# Mutating a nanobody against a BTB domain-containing protein

The target is a BTB domain-containing protein from Cellia.

Target sequence: MCKGFHSLQRDGQMVDVTIAAGGKIFKAHKLVLSVCSPYFQKIFLEHPSQHPILFMTDVNSHHMAGLLDFMYSGQVNVKYEDLPNFLKVAEALQVKGLHGEVGSLPVRTRRR

Starting nanobody, numbered sequentially rather than by an antibody scheme: EVQLVESGGGLVQAGGSLRLSCVASGITIEDDFLAWYRQPPGNERDWVATILPIVLAYADSVKGRFTVSRDNAKNTLYLQMNSLEPEDTATYYCWDYDNKIWGQGTLVTVSS

Here is the predicted structure of the unmutated complex.
């Protein structure tokens, strides 16, 4: 992933999709989501809209933020006790690189 | 046989509301990739809204005014349309991406 995409996403620049999850609003790039998730790709290719608005019905804001961090940077930090729920959401959204056995995933757990 | 049948269209004054229904038979729609499209007079068919298991997606033109939902017990897809404008005048179709089937359409006319 080109290094600059995450900076643009954090600054809300050139964004073309709005995602509502768990009472928070995220803005992102359709291209990045489409490359990282066949689920999102299907939505954007089948519905050519300039700026679609997506409402996530069973995704809390922490999980959505973590998935966006992973899609843009290739890494995410997740609390150990939350990891099973995080991976369930990643699987439902078909996020590439986040399915398989827990011990083999590119996910860093925090134990503190 | 798989069928989608729309109903609930009609004539309504600007600012009014309508609820469209799309009843499916021959399939269970709970997990299906379902959408509403509309075709304004003399124009191409435009995407309006989509429902998937964990995502509701909307075109920017209907943001905050339209709500898509489904009732699994009645095998029915709904489109709640509020704050209708003359530009919303169109034939509304439901579409099942998984089964590749269109409904027959229901006409909505919004008078000023």
């Amino acid at each position: 992933m080109c290094k600059g995409f995450h900076s643009l996403q954090r600054d809300g620049q050139m964004v073309d999709v709005t995602i509502a999850a768990g009472g928070k609003i995220f803005k992102a790039h359709k291209l990045v989501l489409s490359v990282c998730s066949p689920y999102f790709q299907k939505i954007f290719l089948e519905h050519p809209s300039q700026h679609p608005i997506l409402f996530m019905t069973d995704v809390n804001s922490h999980h959505m933020a973590g998935l966006l961090d992973f899609m843009y940077s290739g890494q995410v930090n997740v609390k150990y006790e939350d990891l099973p729920n995080f991976l369930k959401v990643a699987e439902a959204l078909q996020v590439k690189g986040l399915h398989g056995e827990v011990g083999s995933l590119p996910v860093r757990t925090r134990r503190r | 046989e798989v069928q989608l049948v729309e109903s609930g269209g009609g004539l309504v004054q600007a600012g009014g509301s309508l609820r469209l229904s799309c009843v499916a038979s021959g399939i269970t729609i709970e997990d299906d990739f379902l959408a509403w499209y509309r075709q304004p007079p003399g124009n191409e068919r435009d995407w309006v809204a989509t429902i998937l298991p964990i995502v509701l997606a909307y075109a920017d033109s209907v943001k905050g005014r339209f709500t898509v939902s489904r009732d699994n017990a009645k095998n029915t897809l709904y489109l709640q349309m509020n704050s209708l404008e003359p530009e919303d005048t169109a034939t509304y179709y439901c579409w099942d991406y998984d089964n590749k089937i269109w409904g027959q359409g229901t006409l909505v006319t919004v008078s000023s």

All structures and binding effects here are computed predictions, not measurements.

## Ile54Ser + Tyr58Trp

Does Ile54Ser + Tyr58Trp outperform the starting design?

No, it is predicted to perform far worse and is dropped. Binder Ile54, in CDR2, rests against target Ala92 and Leu93, while binder Tyr58 lies against target Phe55. Serine gives up nonpolar surface and tryptophan adds bulk. Either could hurt, but the variant has no reliable pose to inspect.

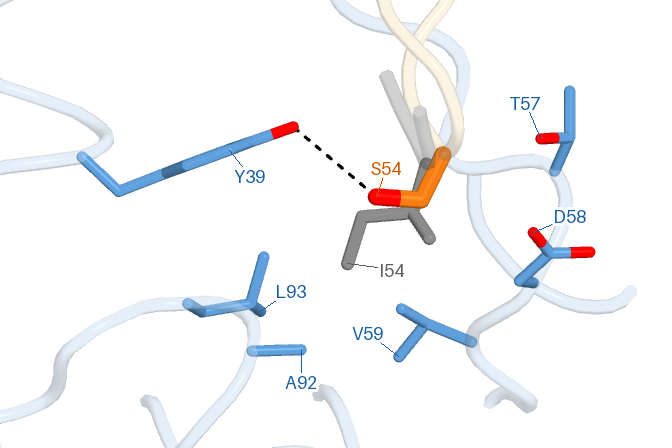
Ile54Ser near target Thr57, Ala92 and Leu93, with the old side chain gray, the new one orange and target residues blue. Here and below, any dashes link polar atoms that lie close in one sampled model; the description keeps to bonds found in a majority of the models.

## Ile54Gly + Ala57Asp

Is the Ile54Gly + Ala57Asp variant a stronger binder or a weaker one?

A much weaker one by prediction, so the starting design stays. Glycine removes the side chain that reaches target Ala92 and Leu93, and aspartate adds charge where alanine only grazes target Ile43, Ile53 and Leu54. No dependable complex emerges, and this pair alone cannot separate the two effects.

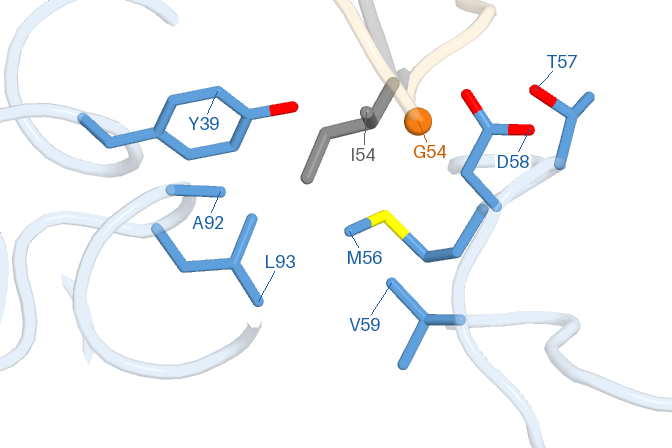
Ile54Gly near target Thr57, Ala92 and Leu93.

## Val55Phe

Should I expect Val55Phe to boost binding?

No, expect a steep decline, and valine is retained. Binder Val55 sits in a hydrophobic pocket lined by target Tyr39, Ile43, Leu54 and Met56. A rigid phenyl ring is probably too large for it, though the variant cannot be placed with confidence.

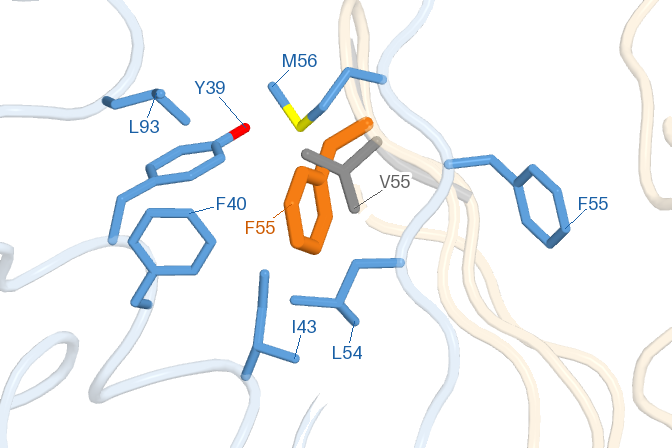
Val55Phe among target Tyr39, Ile43, Leu54 and Met56.

## Leu52Trp + Tyr58Trp

I only have budget for improvements. Does Leu52Trp + Tyr58Trp qualify?

It doesn't; predicted binding falls sharply. Binder Leu52 leans on target Tyr39 and Ile43, and binder Tyr58 pairs its backbone with target Ile53. Large indole rings may disturb either fit, but there is no trustworthy pose, and neither mutation can be singled out.

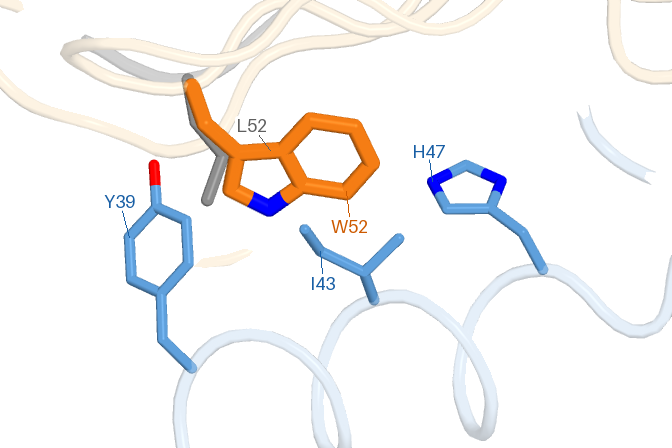
Leu52Trp near target Tyr39, Ile43 and His47.

## Ala57Asp

With Ala57Asp alone, does the binder become less sticky?

No, it is modelled as about equally sticky, and alanine stays. The aspartate hydrogen-bonds to target His47 and touches target Pro52 and Leu54, but binder Ile54 and Tyr58 each lose a hydrogen bond. Gains and losses seem to cancel, which points to glycine as the main problem in Ile54Gly + Ala57Asp.

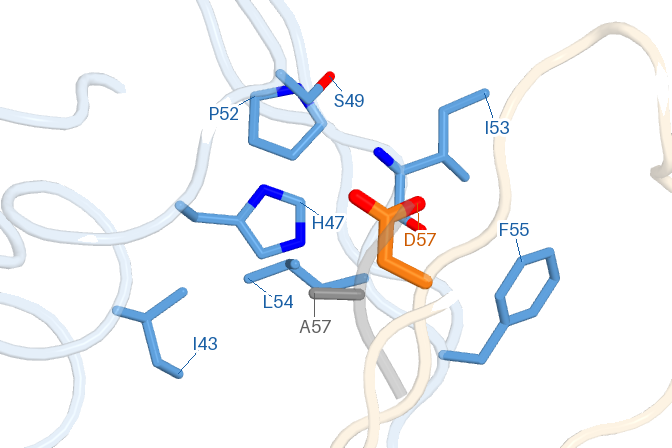
Ala57Asp near target His47, Pro52 and Leu54.

## Phe33Tyr + Val55Ile

Does Phe33Tyr + Val55Ile give the target a stronger partner?

Yes, a stronger predicted partner, which becomes the best design so far. Binder Ile55 keeps valine's contacts and also reaches target Phe40 and Leu93, apparently filling the pocket better. In CDR1, Tyr33 gains a hydrogen bond to target His47 but leaves target Ile43. Binder Asp98 loses its salt bridge to target Lys42. The credit belongs to the pair.

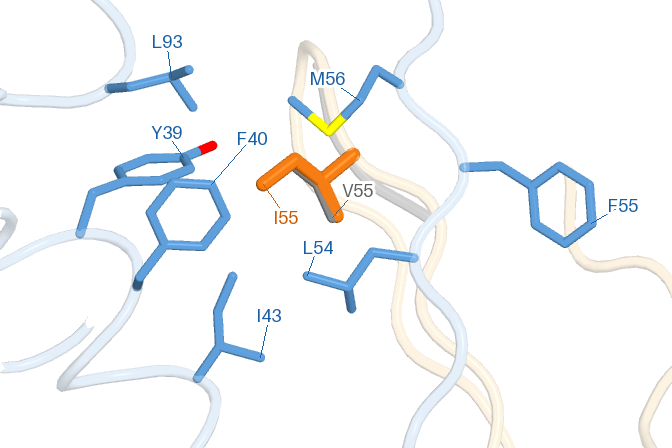
Val55Ile among target Phe40, Ile43, Met56 and Leu93.

## Leu56Phe

Is it fair to say that Leu56Phe outperforms the best design so far?

No, it underperforms in the prediction and is set aside. Both residues pair their backbone with target Phe55 and touch target Thr57, but only leucine also nestles against Phe55. Its branched shape may suit this strand better than a flat ring.

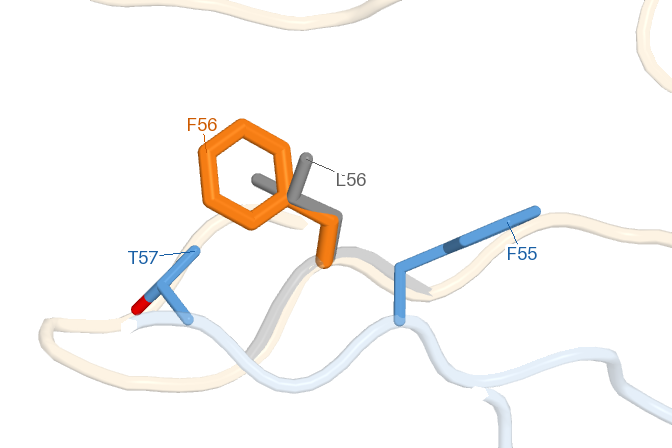
Leu56Phe beside target Phe55 and Thr57.

## Pro53Arg

Which better describes the Pro53Arg variant, stronger or weaker?

Stronger, as computed, and it is carried forward. Proline offers a backbone hydrogen bond to target Thr57, whereas arginine hydrogen-bonds to target Tyr39 and lies against both that residue and target Ala92. Its long stem and polar tip seem to suit these helices, outweighing contacts lost by binder framework residues Tyr37 and Trp47.

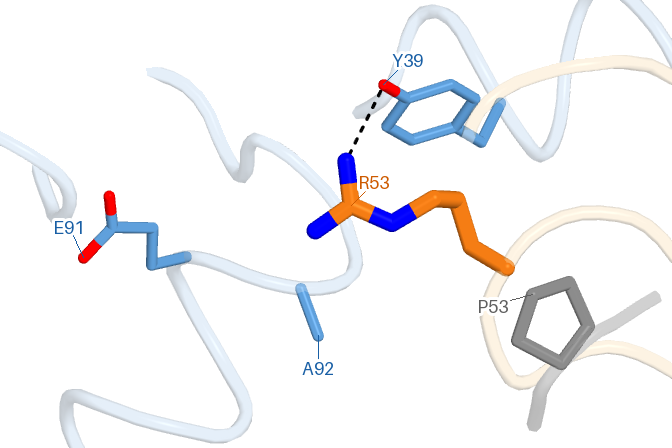
Pro53Arg near target Tyr39, Glu91 and Ala92.

## Ile54Phe

Is Ile54Phe likely to boost binding?

No, a large decline is expected, so isoleucine stays. Binder Ile54 now fits among target Met56, Thr57, Val59, Ala92 and Leu93. Phenylalanine keeps the backbone bond to Thr57 but trades Met56 and Leu93 for target Asp58 and Val89, suggesting that the ring cannot settle into the same hydrophobic recess.

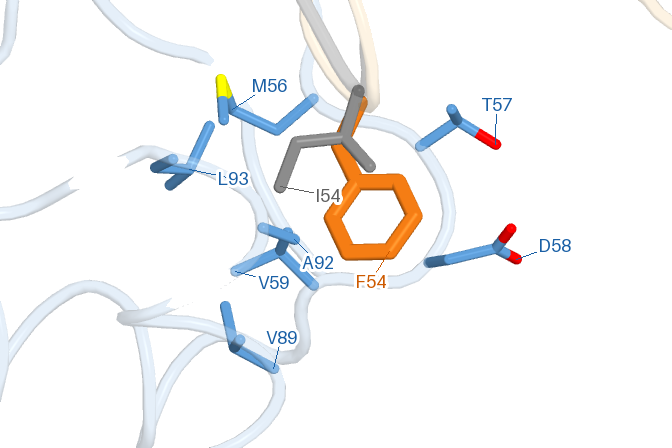
Ile54Phe near target Met56, Asp58, Val89 and Leu93.

## Asp31Leu + Ile54Thr

If I can only afford variants that improve binding, does Asp31Leu + Ile54Thr make the cut?

It doesn't; computed binding drops a long way. Binder Asp31 only brushes target Tyr39, and leucine finds no lasting contact. Threonine keeps the backbone pairing with target Thr57 but loses isoleucine's nonpolar contacts, while binder Tyr33 and Trp47 lose hydrogen bonds to target His47. The lost packing is a plausible cause, though neither mutation is tested alone.

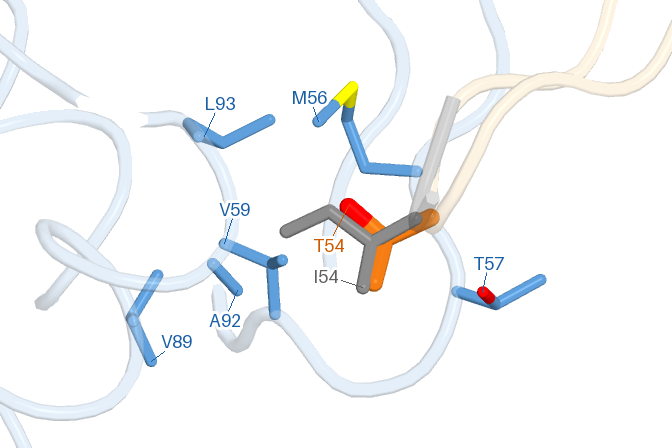
Ile54Thr near target Met56, Thr57, Val59 and Leu93.

## Asp98Asn

Does Asp98Asn make the binder less sticky?

No, predicted stickiness is about the same, and aspartate is kept. In the best design so far, Asp98 of CDR3 again forms a salt bridge with target Lys42, while neutral asparagine holds no stable contact. The bridge may be worth little, or new hydrogen bonds from binder Tyr33 and Tyr97 may compensate.

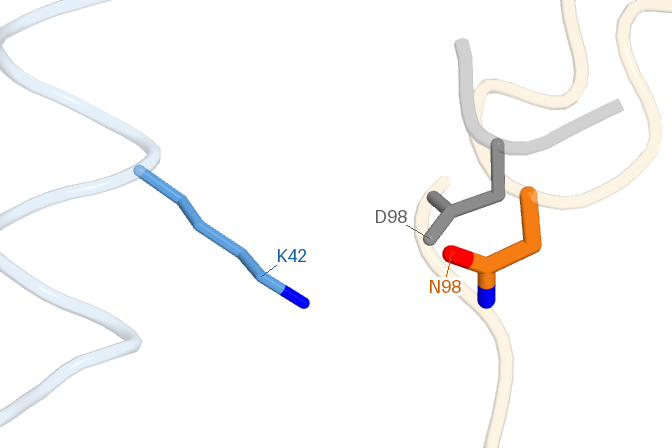
Asp98Asn near target Lys42.

## Tyr33Phe

Could you check whether Tyr33Phe gives the target a stronger partner?

Yes, the modelled partner is stronger, and this reversion is adopted. The ring still covers target Lys42, Ile43 and Glu46 but no longer touches or hydrogen-bonds to target His47, which binder Thr50 now presses against. The hydroxyl appears dispensable, hinting that Val55Ile drives the earlier paired gain.

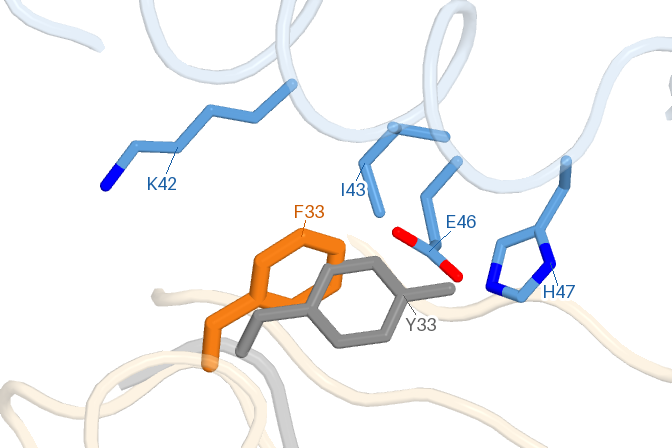
Tyr33Phe near target Lys42, Ile43, Glu46 and His47.

## Phe33Trp

Does Phe33Trp outperform the best design so far?

Yes, it is predicted to, and it takes over. Tryptophan leaves target Ile43 but stays on target Lys42 and Glu46, where its broader ring may better cover their aliphatic stems. Binder Tyr97 also gains a hydrogen bond to target Glu46, and binder Lys63 meets target Ile53.

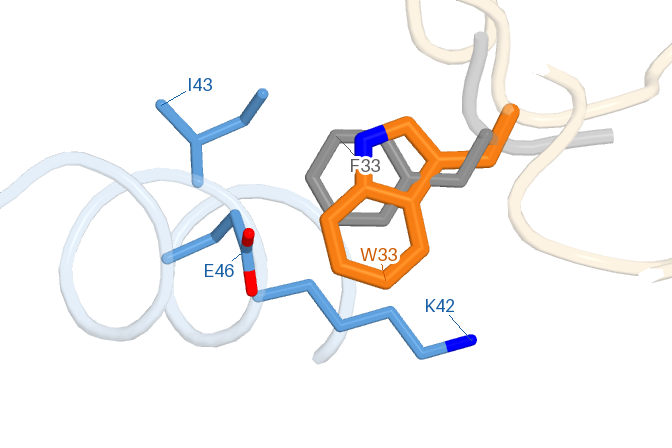
Phe33Trp near target Lys42, Ile43 and Glu46.

## Thr50Arg + Ile54Arg

Does Thr50Arg + Ile54Arg make a stronger binder or a weaker one?

A far weaker one by prediction, and it is discarded. Binder Thr50 hydrogen-bonds to target His47, and binder Ile54 occupies a nonpolar recess. A long, charged arginine could be hard to house at either site, but no credible pose shows which matters.

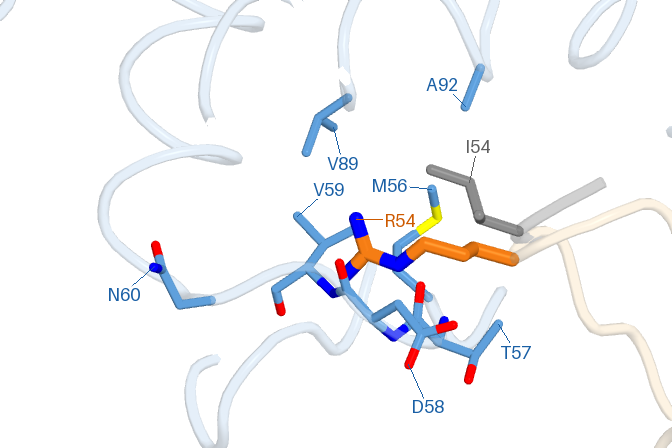
Ile54Arg, with the variant laid onto the earlier design's pose, near target Met56, Val59 and Ala92.

## Ile54Asp + Leu56Trp

Should I expect a boost from Ile54Asp + Leu56Trp?

No, expect a severe decline; neither mutation is kept. Aspartate brings charge to isoleucine's hydrophobic site, and tryptophan replaces the leucine lying against target Phe55. Both could contribute, although the variant's placement is too uncertain to tell.

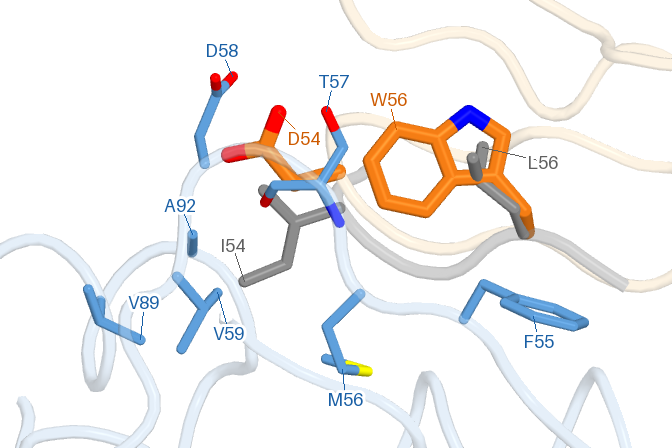
Ile54Asp + Leu56Trp, overlaid on the earlier design's pose, near target Phe55, Met56, Thr57 and Val59.

## Leu52Met

On a budget reserved for better binders, does Leu52Met qualify?

It doesn't; predicted binding goes down sharply. Methionine keeps leucine's contacts with target Tyr39 and Ile43 and adds a backbone hydrogen bond to Tyr39, but leaves target Lys42. Binder Arg53 loses its own bond to target Tyr39, and binder Ile54 loses packing against target Thr57 and Val59. Despite some gains elsewhere, the unbranched chain may support CDR2 less well.

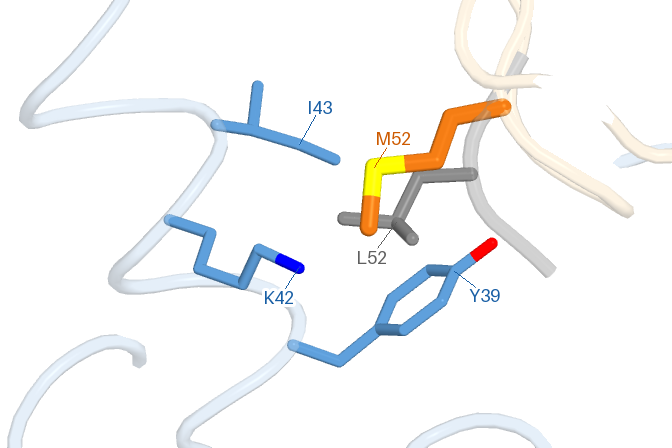
Leu52Met near target Tyr39, Lys42 and Ile43.

## Phe33Trp + Pro53Arg + Val55Ile

Which design is best overall?

The one carrying Phe33Trp + Pro53Arg + Val55Ile, which is predicted to bind far better than the start, with a confidently modelled interface.

Final sequence: EVQLVESGGGLVQAGGSLRLSCVASGITIEDDWLAWYRQPPGNERDWVATILRIILAYADSVKGRFTVSRDNAKNTLYLQMNSLEPEDTATYYCWDYDNKIWGQGTLVTVSS

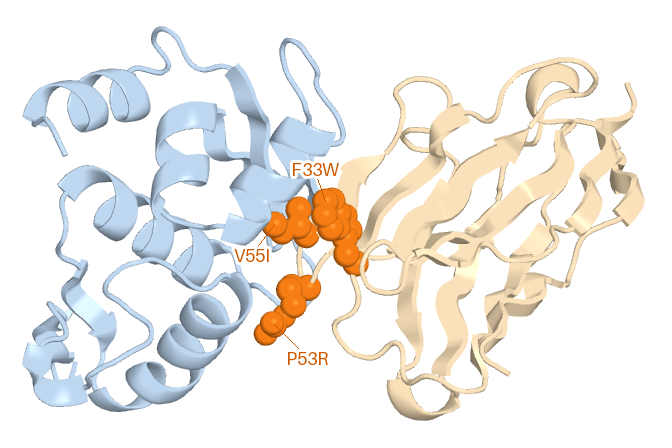
The whole final complex, with the target pale blue, the binder pale orange and the side chains changed by Phe33Trp + Pro53Arg + Val55Ile as orange spheres.

What does this target want from a binder?

The predictions favor a CDR2 whose backbone, at positions 54 and 56, pairs with target Thr57 and Phe55, and whose branched aliphatic side chains fit the neighboring hydrophobic surface: leucine at 52 and 56, isoleucine at 54 and 55. Around that core, they favor arginine at binder position 53, reaching target Tyr39, and a broad aromatic at binder position 33, over target Lys42 and Glu46.

They disfavor aromatic rings at binder positions 54, 55 and 56, and methionine at 52. Small, polar or charged replacements for binder Ile54 also look worth avoiding, though each is tested only alongside another mutation. Overall, they appear to reward a close nonpolar fit more reliably than an extra hydrogen bond or salt bridge.